Designing a minibinder against a GNAT family N-acetyltransferase

The target is a GNAT family N-acetyltransferase from Undibacterium.

Target sequence: MPDQFQFVAAAAQHQSVILQLQRDYFAWVMHHIESDLGIRPTDLLGMTVDAYVQQMQKELCVHTPPEHWFYLIRHGDQFIGNGGMRRLPNGDFEIKRVYLQSTWRGKGIAARLLRDLIQQARQQDARRICLDTGPFMHSAQSLYRHLGFQPCAAYPGSEVPSMLAPHWMFMQLDCSSR

Starting binder sequence: SEAERRLERFMDALRRLLPKSVSLAVHAYLQFGDFFENSDDPEVARKFREFVDNEFAPRLERKQQ

All structures and outcomes described here are model predictions, and none comes from an experiment.

What happens when the binder takes R16P in helix 1 together with F36E in helix 2?

Result: The candidate is far less likely to bind, by the model, which cannot place it reliably on the target. In the parent sequence, R16 rests against target L37, while F36 has no lasting contact. Proline tends to break a helix and glutamate puts a charge where a ring was, so either replacement could be responsible.

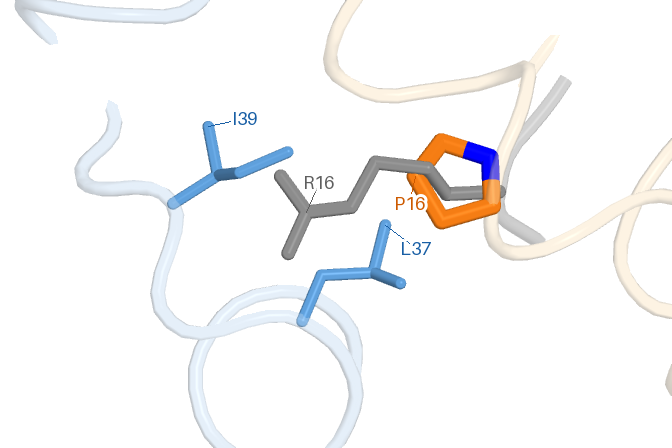
R16P laid onto the earlier design's pose near target L37 and I39, with the old side chain gray, the new one orange and target residues blue. Dashes in these pictures mark polar contacts in a single prediction; the text counts only contacts that most of the models share.

How does the binder respond to K63A and Q64S, at the end of helix 3?

Result: Predicted binding is about the same, and the parent sequence stays. Binder position 63 only grazes target H167, as lysine or alanine. Q64 lies against target P166, whereas serine just brushes P166 and H167. These long side chains appear to contribute little.

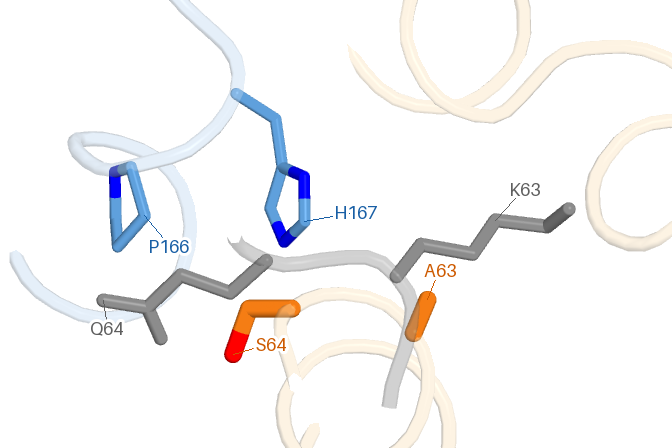
Q64S and K63A beside target P166 and H167.

What does Q31E do in binder helix 2?

Result: It is expected to help, and this candidate becomes the parent sequence. Like glutamine, glutamate hydrogen-bonds to target Y25, and the backbone bond to target Y52 remains. It also settles against target Y25, F26 and V29, while binder R9 gains a salt bridge with target D43. A charged carboxylate can be a strong acceptor for a tyrosine hydroxyl, which may explain the closer fit.

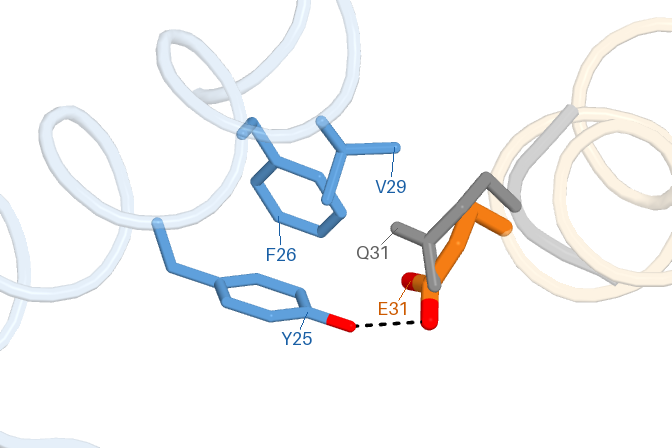
Q31E with target Y25, F26 and V29.

What if the neighboring binder residue takes L30S?

Result: The candidate is expected to be a weaker binder. Leucine spans a hydrophobic patch formed by target V160, L164 and W168, but small, polar serine reaches only W168. Binder H27 also loses its contact with that tryptophan. The likely cost is nonpolar surface left uncovered.

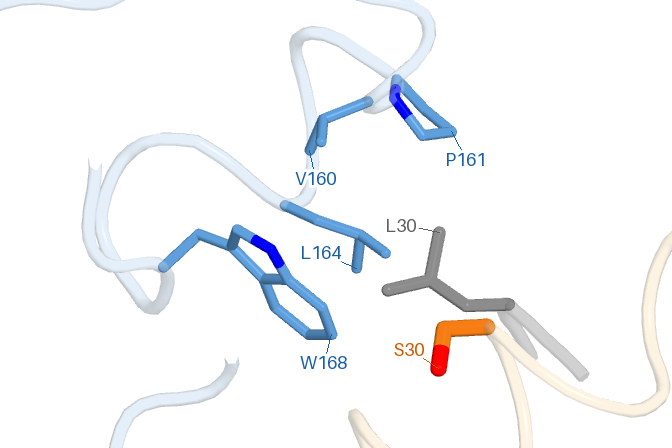
L30S with target V160, P161, L164 and W168.

And how does L30V fare at the same binder position?

Result: This replacement is also expected to hurt. Valine is hydrophobic, yet like serine it touches only target W168 and gives up V160 and L164. Together the two candidates suggest that this position needs leucine's reach as well as a nonpolar surface.

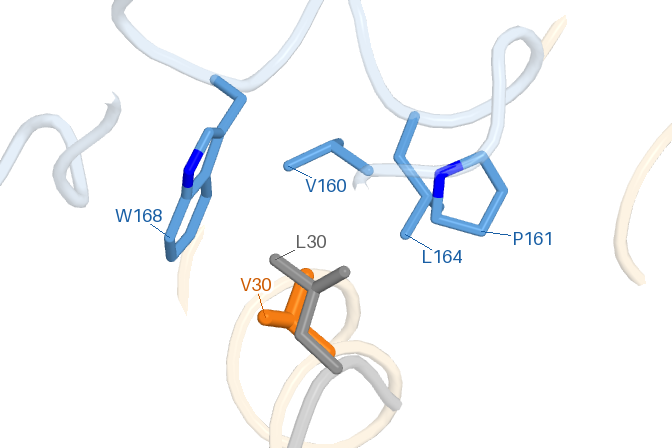
L30V with target V160, P161, L164 and W168.

What follows from pairing R9E in binder helix 1 with V26I in helix 2?

Result: Binding becomes much less likely, by the model, and no dependable arrangement of the complex emerges. In the parent sequence, R9 forms the salt bridge with target D43, and V26 nestles among target L164, H167 and W168. Glutamate could repel D43 and isoleucine could crowd its site, but the two effects cannot be separated here.

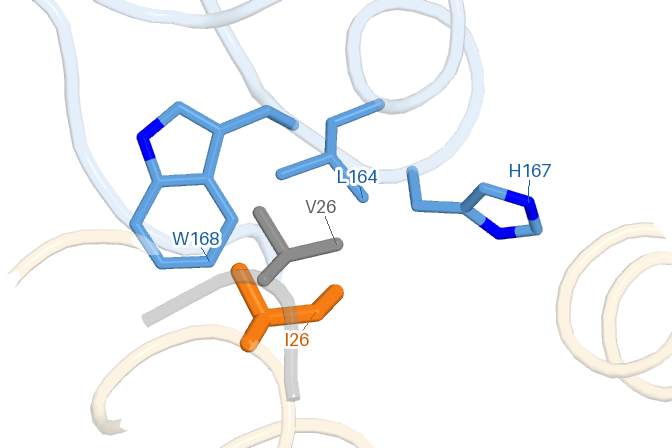
V26I with target L164, H167 and W168.

How does R6P affect the binder, early in helix 1?

Result: It is expected to hurt badly. Arginine lies along target L45 and M47 and hydrogen-bonds to the backbone of target G46. Proline touches L45 and G46 but cannot donate that bond, and binder K20 also loses its bond to the backbone of target D36. A distorted helix may compound the loss.

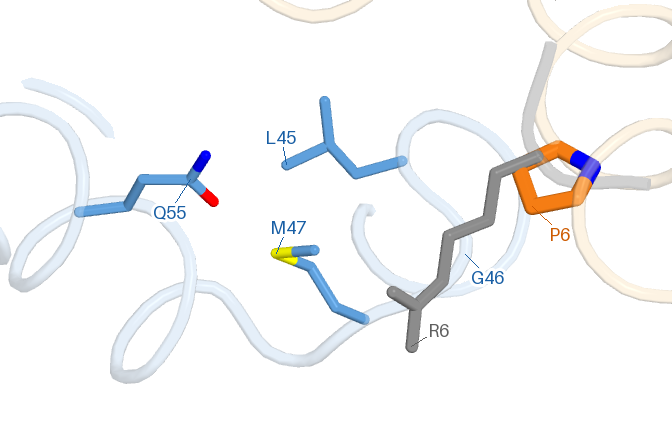
R6P with target L45, G46, M47 and Q55.

What about V22A, near the start of binder helix 2?

Result: The model expects a weaker binder. Alanine still touches target H167, as valine does, so the direct contact does not explain the decline. Binder L24 loses target H32 and binder Y29 loses target M163, which hints that valine helps seat the whole helix.

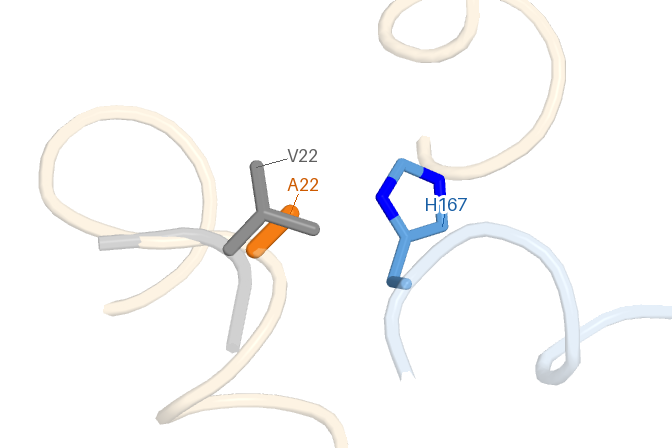
V22A beside target H167.

What happens when the binder's charge at position 31 is reversed by E31R?

Result: The candidate is less likely to bind, by the model. Arginine keeps the hydrogen bonds to target Y25 and Y52 and still lies against Y25 and F26, but it loses target V29. The salt bridge from binder R9 to target D43 also disappears. Glutamine lacks these same contacts, so glutamate seems to offer a fit that hydrogen bonding alone does not secure.

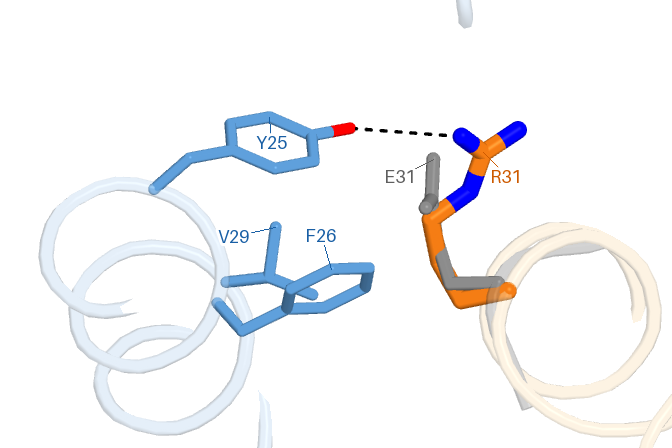
E31R with target Y25, F26 and V29.

How do E37K in binder helix 2 and Q64A in helix 3 perform together?

Result: This candidate is expected to be a stronger binder and becomes the parent sequence, with Q31E retained. Binder position 37 has no persistent target contact before or after, and alanine rests on target P166 as glutamine did. Binder L60 gains a contact with target M163. A more favorable overall charge or a steadier helix could contribute, but neither replacement can be credited alone.

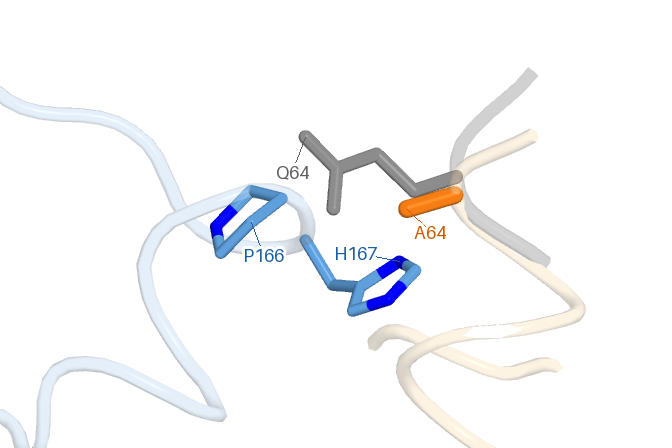
Q64A beside target P166 and H167.

What does A13I bring to binder helix 1?

Result: It is expected to hurt. Alanine only skims target L37 and L44, while isoleucine presses against L44. However, binder F32 loses target I33 and binder R9 loses target G46. The larger, branched side chain may gain its own contact by displacing others.

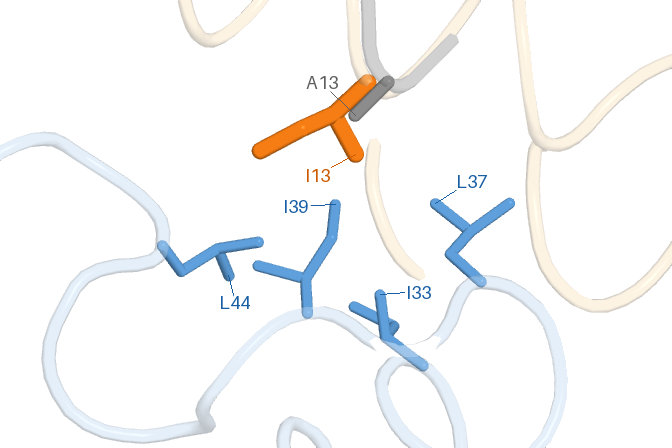
A13I with target I33, L37, I39 and L44.

What if two binder leucines change, through L17I in helix 1 and L24I in helix 2?

Result: The model makes this candidate less likely to bind. At position 17, isoleucine keeps target L37 and adds I39. At position 24, it trades target H32, I33 and D36 for L37, and binder R16 loses its hold on L37, including a hydrogen bond to its backbone. Isoleucine branches closer to the main chain than leucine, which may disturb the fit at either site.

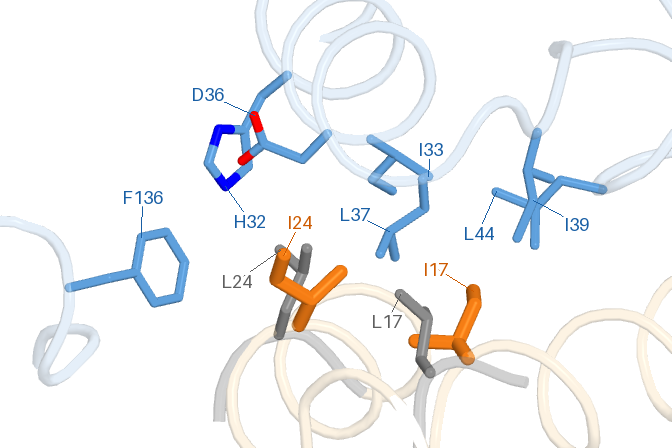
L24I and L17I with target H32, I33, D36, L37, I39, L44 and F136.

How does the binder fare with L24F?

Result: A weaker binder is expected. Phenylalanine keeps target D36 and reaches L37 and F136, but abandons H32 and I33. Binder R16 again comes away from target L37. Like isoleucine, the ring seems unable to reproduce leucine's fit against this target helix.

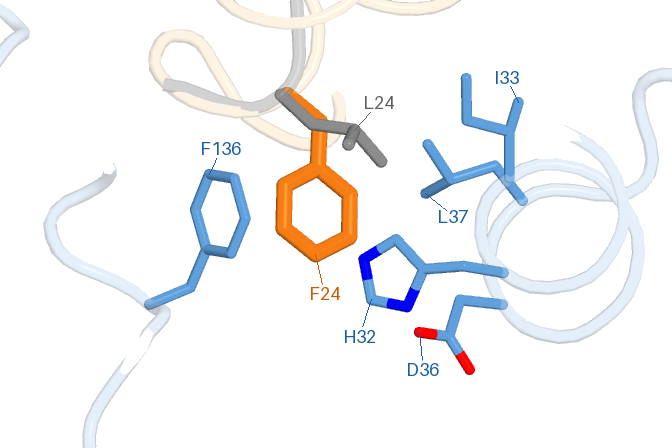
L24F with target H32, I33, D36, L37 and F136.

What is the effect of D34G in binder helix 2?

Result: The replacement is expected to hurt. Neither aspartate nor glycine holds a steady contact with the target, and although binder R9 loses target G46, the contacts explain little. Glycine's flexibility may loosen the helix just beyond binder E31 and F32.

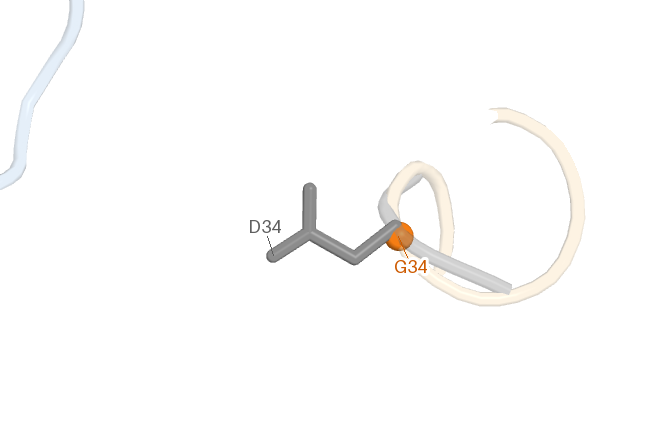
D34G, with no target residue close enough to be drawn.

What comes of combining S1G at the binder's N-terminus with L60A in helix 3?

Result: The candidate is expected to be a much weaker binder. Position 1 makes no lasting target contact in either form. L60 lies against target M163 and H167, whereas alanine keeps only the backbone hydrogen bond to H167. That makes L60A the likelier cause, though the pair cannot establish it.

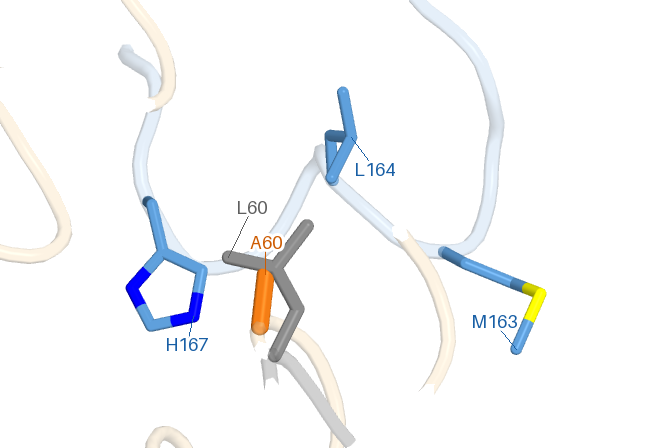
L60A with target M163, L164 and H167.

What does L60A do to the binder by itself?

Result: Alone, it is still expected to hurt greatly, so S1G is not needed for the decline. The side-chain contacts with target M163 and H167 vanish again while the backbone bond survives. Farther away, binder R6 and F10 lose target L45. Leucine's bulk probably anchors helix 3 and helps orient the rest of the binder.

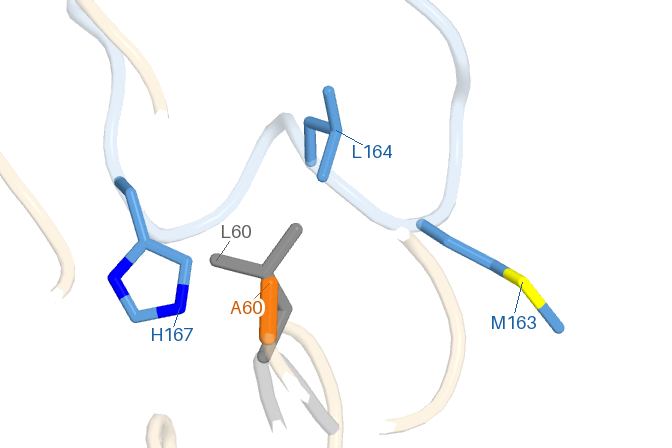
L60A as a single replacement, with target M163, L164 and H167.

And what does L17I do to the binder by itself?

Result: By the model, this candidate is far less likely to bind. Isoleucine keeps target L37 and adds I39, but binder R9 loses target G46, F10 loses target L45, and R16 loses its bond to the backbone of target L37. The changed branching may shift helix 1. The contacts do not explain why the predicted penalty is milder when L24I is also present.

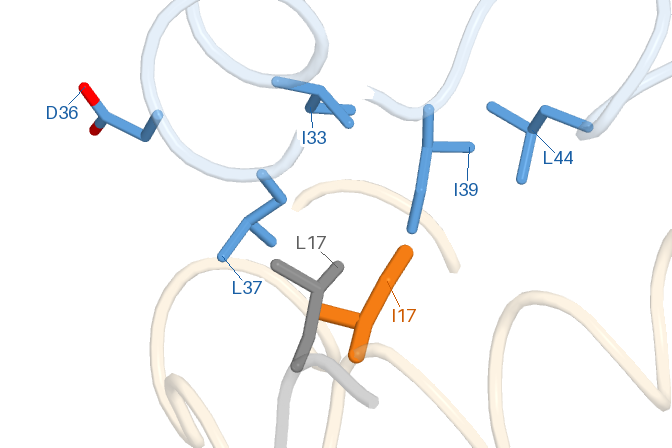
L17I with target I33, D36, L37, I39 and L44.

What happens with L24V and F32Y, both in binder helix 2?

Result: The pair is expected to hurt severely, and the model finds no convincing way to seat the binder. In the parent sequence, L24 meets target H32, I33 and D36, and F32 fills a largely hydrophobic pocket of target F26, V29, M30, I33, L44, L45 and Y52. Valine may fall short, or tyrosine may bury an unpaired hydroxyl, and either could account for the outcome.

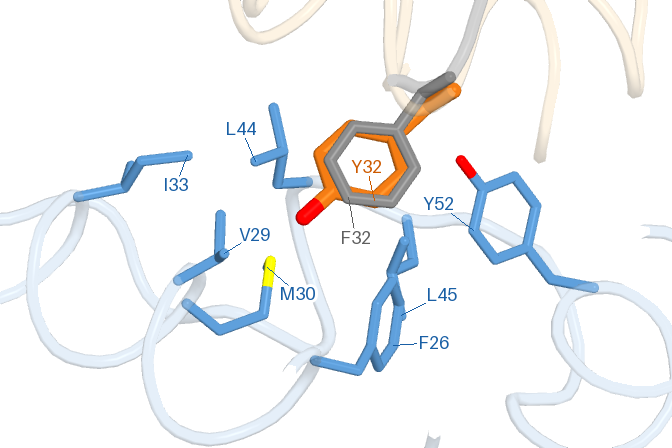
F32Y with target F26, V29, M30, I33, L44, L45 and Y52.

The best design overall carries Q31E, E37K and Q64A. It is expected to be a much stronger binder than the starting sequence, and the model is confident in its interface.

Final binder sequence: SEAERRLERFMDALRRLLPKSVSLAVHAYLEFGDFFKNSDDPEVARKFREFVDNEFAPRLERKAQ

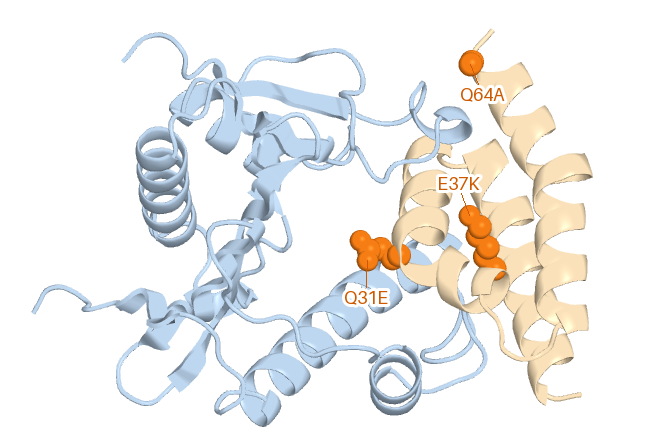
The whole final complex, with the target pale blue, the binder pale orange and the side chains that differ from the start shown as orange spheres.

For this target, the predictions favor well-fitted hydrophobic side chains supported by a few polar links. Binder helix 2 carries the center of the interface: F32 in the pocket around target F26 and L44, L30 reaching target V160, L164 and W168, and L24 against target H32 and I33. Glutamate is favored over glutamine or arginine at position 31, facing target Y25, and valine over alanine at position 22. The preference for binder F32 and V26 is less certain, since each is replaced only as part of a pair.

On the flanks, the model favors binder L60 against target M163 and H167, L17 against target L37, a small alanine at position 13, and R6 bonding to the backbone of target G46. Binder R9, opposite target D43, also looks worth keeping. K37 and A64 are favored as a pair, for reasons that remain unclear.

The predictions argue against proline or glycine at the helical positions tried, against shortening the binder's L30 or L60, and against treating isoleucine or phenylalanine as interchangeable with leucine. A new contact at the replaced residue often comes with losses elsewhere, so the favored side chains are those that keep the whole modelled interface seated.